# Tuning a nanobody against YhcF

The target is YhcF, a GntR-family DNA-binding transcriptional regulator from Staphylococcaceae.

Target sequence: MSNLLNEKMPIYEQIRNWLADQIIDETLTEDDKIPSTNEIVTYFKVNHITVSKGVTELVDEGVLYKKRGVGMFVAEGAREKLLASRRQGFVENYLKPMLEEAKKLDLSESDIQKMIDKNGSESE

Starting nanobody, numbered sequentially along the chain: QVQLVESGGGSVQAGGSLRLSCAASGYTGSFYSMGWFRQAPGKEREGVAALATNKGRTYYADSVKGRFTVSLDNAKNTVYLQMNSLKPEDTALYYCAANIIPIRLPLGSQYLQYWGQGTQVTVSA

Predicted complex (target, then binder):
Amino acid sequence: MSNLLNEKMPIYEQIRNWLADQIIDETLTEDDKIPSTNEIVTYFKVNHITVSKGVTELVDEGVLYKKRGVGMFVAEGAREKLLASRRQGFVENYLKPMLEEAKKLDLSESDIQKMIDKNGSESE
Amino acid sequence: QVQLVESGGGSVQAGGSLRLSCAASGYTGSFYSMGWFRQAPGKEREGVAALATNKGRTYYADSVKGRFTVSLDNAKNTVYLQMNSLKPEDTALYYCAANIIPIRLPLGSQYLQYWGQGTQVTVSA
């Protein structure tokens, strides 16, 4: 298994997320060809079905498009679509848990805002 | 089997130039990322220059920027490092490395899949 994969989540989701991250951070941009299923299999040393599942989810979401006989490519608007989806996950995975912990610590919204101002302005 | 073979190393006086080559064999596709690393005796290996082949983006370490140029010859499946205005501090074993998937620049050595055996560059004062 490559240094990029772990056992904390299904492998196909990790492949999907890895491709998505390349698009979000602009390593891959609109109309770039992504690696073939065989190249991804070779690098990660995982089976073709697992890779195909991860890639197909991105095609079904309109993040990737297929050129028959050529390969898979990054779709127009892919980055924006992925960012919108990631921002939705941000609320559930980071914001809500933070607010729940804040309630346990008796922190008000005003207290939280002060913490944001202090740490945001220091840019750490 | 994928093999990367460096050549073009040697000895040169400060201010001189060398051109390193890295020929890739055993792979019929394209590499998405290729780069050069170096290691001087007693020092950690460091990234020198890298190229993302899909759009020709490049990265250079600050210590070599303006003096070194990385380039690719697709027809020969060969990456080059043109080293100009060489300094004694450039003395090191130079390695070529590559991946068949995209990796964000600058290339992290832990993510690189294929490595050459290295070619020695020695720059005398």
């Amino acid at each position: 298994m490559s240094n990029l994969l772990n056992e904390k989540m299904p492998i196909y989701e990790q492949i999907r997320n890895w491709l998505a991250d390349q698009i979000i951070d602009e390593t891959l941009t609109e109309d770039d060809k992504i690696p073939s299923t065989n190249e991804i299999v070779t690098y990660f040393k995982v089976n073709h079905i697992t890779v195909s599942k991860g890639v197909t989810e991105l095609v079904d979401e309109g993040v990737l498009y297929k050129k028959r006989g050529v390969g898979m490519f990054v779709a127009e608007g892919a980055r924006e679509k992925l960012l919108a989806s990631r921002r939705q996950g941000f609320v559930e995975n980071y914001l809500k848990p933070m607010l729940e912990e804040a309630k346990k610590l008796d922190l008000s919204e005003s207290d939280i805002q002060k913490m944001i101002d202090k740490n945001g302005s220091e840019s750490e | 089997q994928v093999q990367l073979v460096e050549s073009g190393g040697g000895s040169v006086q400060a201010g001189g130039s060398l051109r390193l080559s890295c020929a890739a064999s055993g792979y019929t596709g394209s590499f998405y990322s290729m780069g050069w690393f170096r290691q001087a005796p007693g020092k950690e290996r460091e990234g020198v220059a890298a190229l993302a082949t899909n759009k020709g983006r490049t990265y250079y370490a600050d210590s070599v920027k303006g003096r070194f140029t990385v380039s690719l010859d697709n027809a020969k499946n060969t990456v080059y490092l043109q080293m100009n205005s060489l300094k004694p501090e450039d003395t090191a074993l130079y390695y070529c490395a590559a991946n068949i998937i995209p990796i964000r620049l600058p290339l992290g050595s832990q993510y690189l899949q294929y490595w050459g055996q290295g070619t020695q560059v020695t720059v005398s004062a």

Nothing here rests on a binding experiment: every structure and outcome is a computed prediction.

Variant 1. Once Asn99Val and Ile101Val are introduced into CDR3 of the starting nanobody, our first template, the predicted interaction strengthens greatly. Asn99 only grazed the target's Tyr43, whereas Val99 packs against it. Val101 keeps isoleucine's contacts with target Trp18, Pro35 and Tyr43 but no longer reaches Phe44. Binder Tyr32 and Gln110 lose hydrogen bonds to the target backbone. Compact, nonpolar side chains may suit this aromatic patch, though neither mutation can claim the credit alone. Both carry forward into the new template.

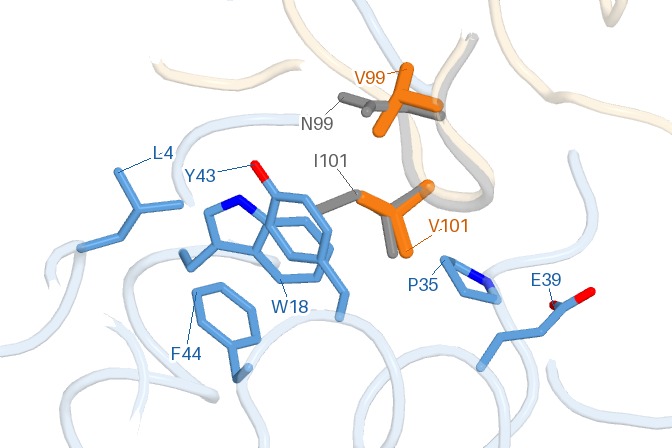
Ile101Val and Asn99Val near target Trp18, Pro35, Tyr43 and Phe44, with old side chains in gray, new ones in orange and target residues in blue. Dashes in these pictures mark polar contacts in a single prediction; the description keeps to bonds found in a majority of the models.

Variant 2. Following Tyr32Phe in CDR1 and Asn54Gln in CDR2, the nanobody is predicted to bind more strongly. Phe32, lacking a hydroxyl, trades a hydrogen bond to the target's Lys33 backbone and packing on Pro35 for contact with Leu28. The longer Gln54 leaves the target's Thr27 backbone, bonds to that of Lys33 and rests against Asp32 and Lys33. Binder Lys55 gains contacts with target Glu30 and Asp32, and binder Pro102 with Gln22. The pair seems to fit this target loop better and joins the template.

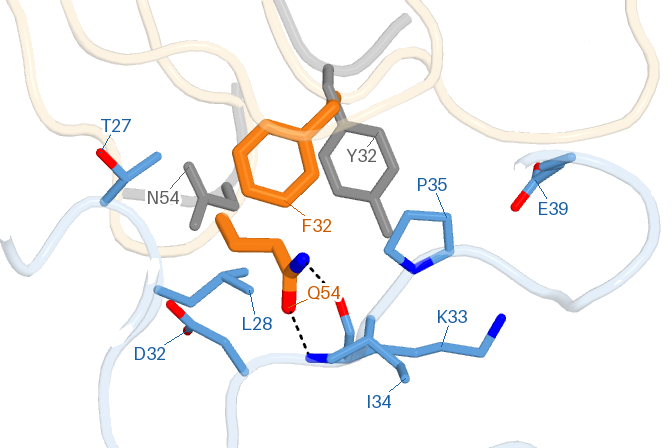
Tyr32Phe and Asn54Gln beside target Thr27, Leu28, Asp32, Lys33 and Pro35.

Variant 3. Against the template, the CDR3 pair Arg104Ser and Gln113Leu likely loses on predicted binding. Arg104 lay against the target's acidic Asp25, while the short serine only brushes Gln22 and Thr27. Leu113 packs on target Tyr43, as glutamine did. Serine's failure to find a firm partner here may contribute, but so may the leucine. The template stands.

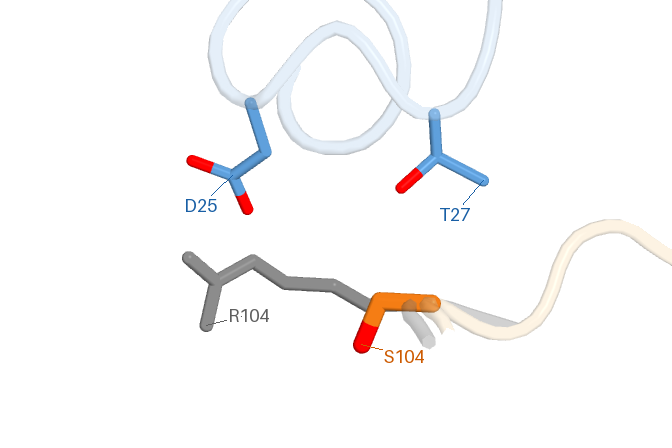
Arg104Ser with target Asp25 and Thr27.

Variant 4. Judged against the template, the Val99Asn and Gln113Leu variant has a looser modelled hold on the target. The restored Asn99 still packs on the target's Tyr43, but Leu113 now hardly reaches that ring, and binder Pro102 loses contact with target Trp18. Thinner packing on these aromatics could explain the decline. Neither mutation is kept.

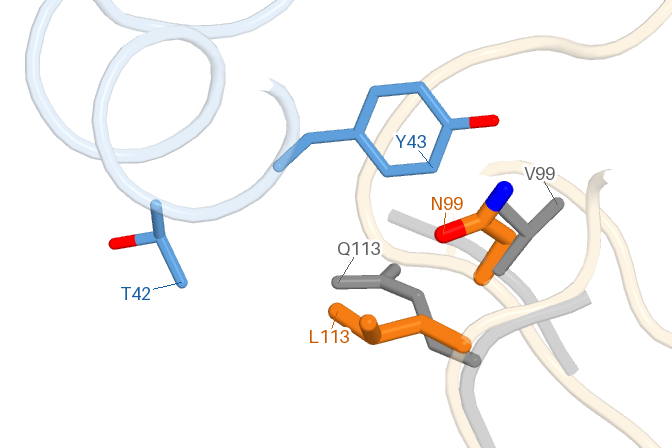
Gln113Leu and Val99Asn beside target Thr42 and Tyr43.

Variant 5. Predicted binding with Val99Asn and Gly108Ala trails that of the template. Asn99 only skims the target's Tyr43, and binder Pro102 again leaves Trp18, although binder Tyr27 gains packing on target Glu39. CDR3 position 108 has no lasting target contact as either residue. Alanine could still restrict a loop that glycine leaves flexible, so the asparagine cannot be singled out. Both are dropped.

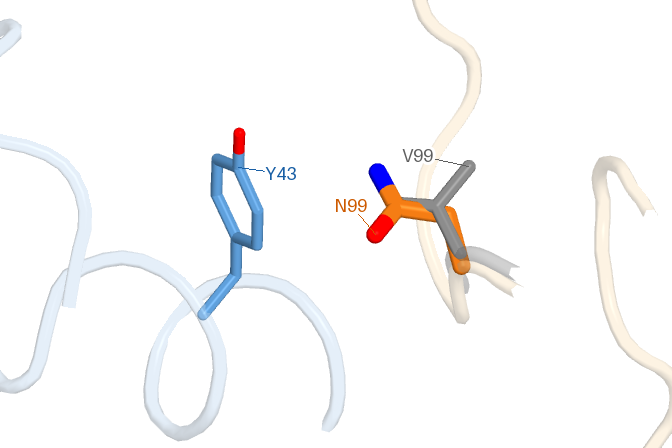
Val99Asn next to target Tyr43.

Variant 6. The binder is changed by Val101Pro and Ile103Leu in CDR3, and predicted binding suffers badly. No reliable bound arrangement emerges, so there are no new contacts to inspect. In the template, Val101 nestles against target Trp18, Pro35 and Tyr43, while Ile103 only grazes the surface. A proline directly before the binder's Pro102 would constrain the backbone and might distort this stretch. The template is unchanged.

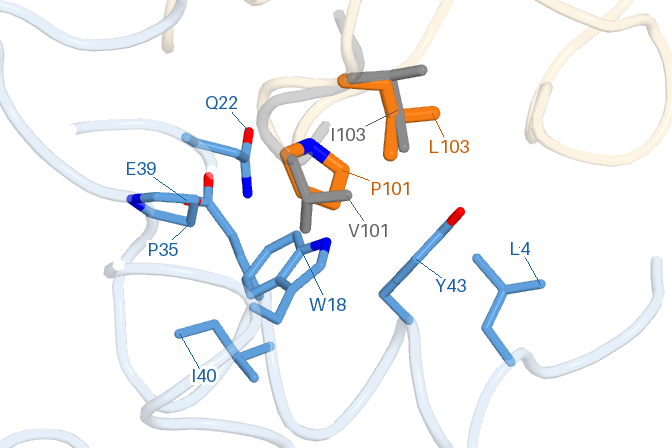
Val101Pro and Ile103Leu among target Leu4, Trp18, Gln22, Pro35 and Tyr43.

Variant 7. Once Phe32Ser and Arg57Lys are introduced, the modelled interaction weakens. Serine cannot replace the ring that packed on target Leu28. In CDR2, lysine keeps arginine's charge but not its hydrogen bond to the target's Glu26 backbone. Binder Gln54 also lets go of target Lys33, and Lys55 of the Glu30 backbone, suggesting that the grip on this loop slackens more widely. The variant is set aside.

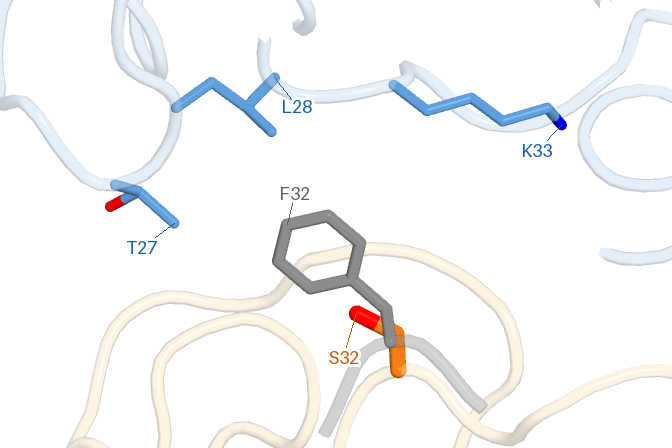
Phe32Ser near target Thr27, Leu28 and Lys33.

Variant 8. Following Lys55Leu and Gln113Ile, the nanobody is expected to bind far more weakly, and it cannot be placed on the target with confidence. The template's Lys55, in CDR2, forms a salt bridge with target Asp32 and hydrogen bonds to Thr29 and the Glu30 backbone. A leucine side chain can do none of this, a plausible cause, although Gln113 is also replaced where it meets target Tyr43. Neither mutation survives.

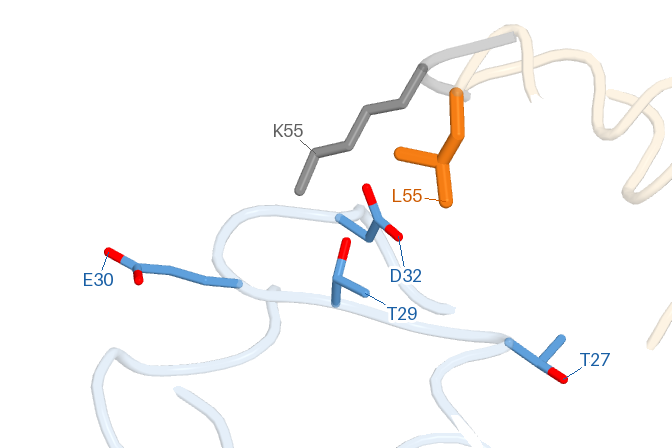
Lys55Leu laid onto the template's pose, beside target Thr29, Glu30 and Asp32.

Variant 9. Against the template, Ser30Tyr with Gln113Met likely loses heavily on predicted binding. Again there is no trustworthy model of the complex. Ser30, in CDR1, sat just within reach of target Glu39, and Gln113 rested on target Tyr43. A bulky tyrosine might crowd the interface, or methionine might substitute poorly for glutamine, but there are no contacts to settle it. The template stays.

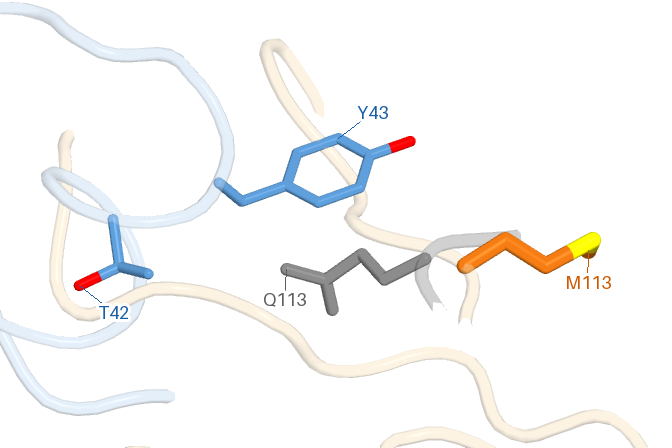
Gln113Met laid onto the template's pose, near target Thr42 and Tyr43.

Variant 10. Judged against the template, a variant carrying Val99Asn, Arg104Ser and Gln113Leu has a looser predicted grip. Asn99 maintains packing on target Tyr43, and binder Tyr111 adds some. However, Ser104 finds no stable partner in place of target Asp25, and Leu113 slips off Tyr43 to graze Thr42. The extra packing apparently fails to offset these losses, and nothing is carried forward.

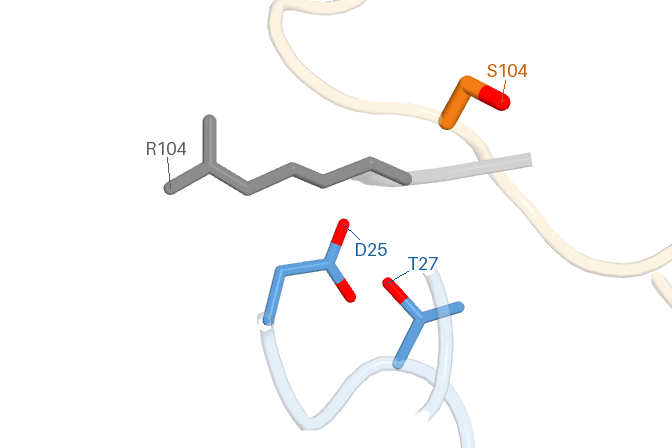
Arg104Ser alongside target Asp25 and Thr27.

Variant 11. Computed binding with Lys55Leu and Val101Tyr falls far behind that of the template, with no dependable pose. Leucine again removes the charged group that engaged target Asp32, while tyrosine puts a large ring where valine fitted against target Trp18, Pro35 and Tyr43. Either could be disruptive, and both are discarded.

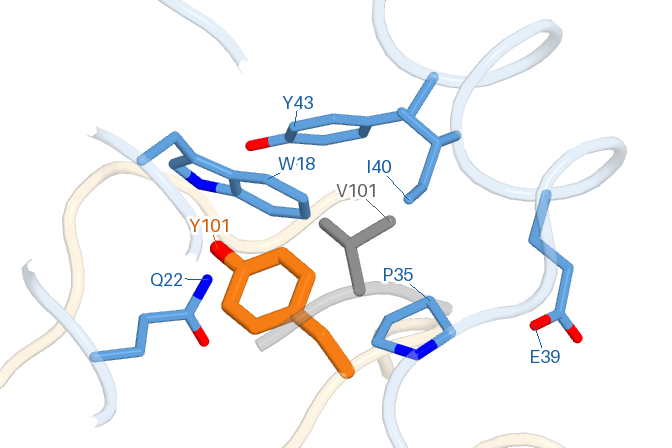
Val101Tyr among target Trp18, Gln22, Pro35 and Tyr43.

Variant 12. The binder is changed by Phe32Leu, Val99Ile and Val101Trp, and what follows is a large drop in predicted binding. Leu32 moves from target Leu28 to Pro35, and Ile99 stays on Tyr43. Trp101 keeps valine's partners and also reaches target Leu19, Ile40 and Phe44, but the nanobody shifts. Binder Ile100 gains Tyr43 while losing Thr42, Pro102 leaves Trp18, and Arg57 loses its bond to Glu26. Tryptophan may win its extra contacts by displacing its neighbors. The template is retained.

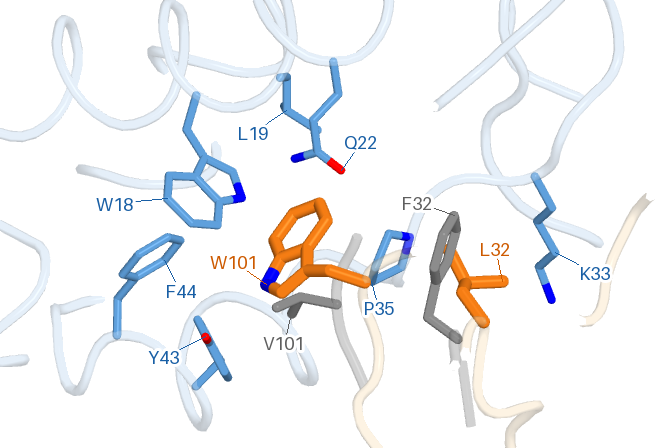
Val101Trp and Phe32Leu with target Trp18, Leu19, Pro35, Tyr43 and Phe44.

Variant 13. Once Tyr27Arg in CDR1 and Tyr111Val in CDR3 are introduced, the predicted interaction weakens. Arg27 replaces a hydrogen bond to target Glu39 with a salt bridge, and binder Arg57 gains a bond to the target's Thr27 backbone. Val111 preserves the backbone hydrogen bond to target Tyr43 but loses the ring's packing on Leu4. Salt bridges near water often yield little, and this one may not repay the lost packing. Both tyrosines stay.

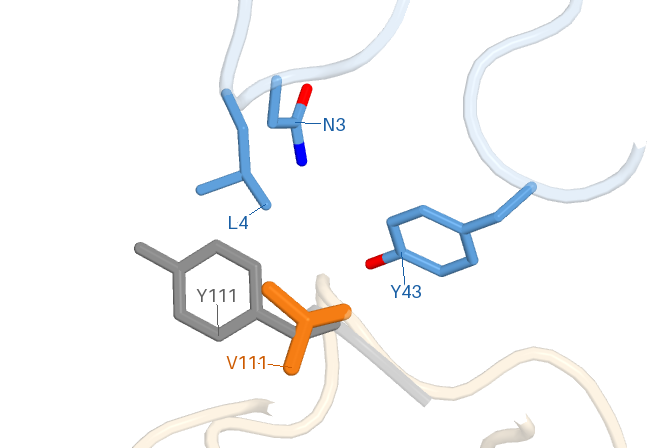
Tyr111Val near target Asn3, Leu4 and Tyr43.

Variant 14. Following Val99Asn, Arg104Ser and Leu112Trp, the nanobody is predicted to bind more strongly. This time Ser104 hydrogen-bonds to target Asp25 and Thr27, although Asn99 only brushes Tyr43 and binder Pro102 loses Trp18. CDR3 position 112 has no persistent target contact before or after. Variant 10 shared the first two mutations and lost, so the difference lies in adding Trp112, keeping Gln113, or both. These may help position the loop for serine's bonds, though the contacts do not show how. All three mutations enter the template.

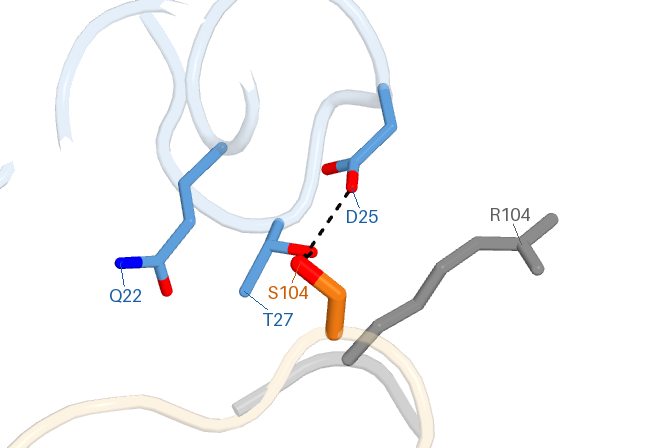
Arg104Ser with target Gln22, Asp25 and Thr27.

Variant 15. Against the template, Pro102Val with Gln113Val likely loses by a wide margin on predicted binding. Pro102 packed on target Gln22, Leu28 and Pro35, whereas valine keeps only Leu28 and picks up Thr27. Val113 still meets target Tyr43. Proline's rigid ring may both fill this spot and shape CDR3, although the two mutations cannot be separated. Neither is adopted.

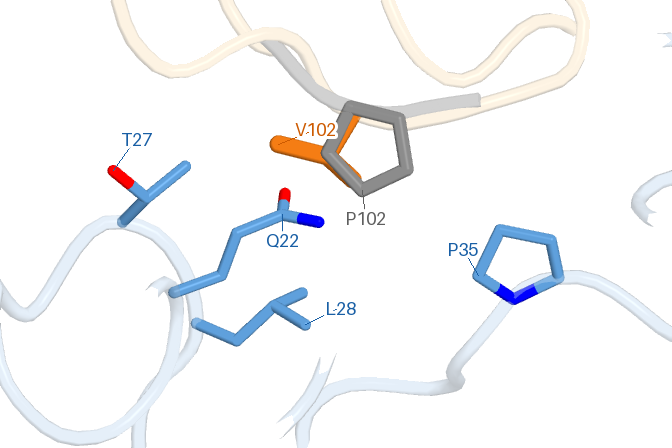
Pro102Val among target Gln22, Thr27, Leu28 and Pro35.

The best design overall is variant 14, predicted to bind far better than the starting nanobody, with a confidently modelled interface. It carries Tyr32Phe, Asn54Gln, Ile101Val, Arg104Ser and Leu112Trp, with position 99 back to asparagine.

Final sequence: QVQLVESGGGSVQAGGSLRLSCAASGYTGSFFSMGWFRQAPGKEREGVAALATQKGRTYYADSVKGRFTVSLDNAKNTVYLQMNSLKPEDTALYYCAANIVPISLPLGSQYWQYWGQGTQVTVSA

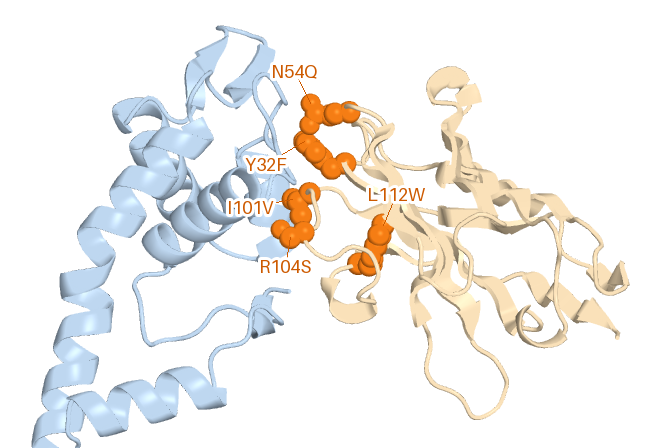
The final complex, with the target in pale blue, the binder in pale orange and side chains that differ from the start as orange spheres.

So what does YhcF want from a binder? On its nonpolar patch, the predictions favor compact CDR3 side chains: Val101 against target Trp18, Pro35 and Tyr43, flanked by Ile100 on Glu39 and Thr42 and by Pro102 on Gln22, Leu28 and Pro35. Binder aromatics surround them, with Phe32 ending up on target Lys33, Ile34 and Pro35, Tyr111 on Leu4, and Tyr27 hydrogen-bonded to Glu39.

Along the target's acidic loop, the predictions favor polar partners: a positive Lys55 for Asp32, Thr29 and the Glu30 backbone, and Gln54 for the Lys33 backbone. Binder Ser104 is favored only in the combination where it bonds to target Asp25 and Thr27, and position 99 can be valine or asparagine depending on its company.

The predictions argue against large rings or proline at binder position 101, leucine at 55, and giving up the rings at 32, 102 or 111. They also favor keeping Gln113 on target Tyr43, since every variant with a hydrophobic replacement fares worse. Each of these mutations came with others, so the pattern is a guide rather than proof about any single residue.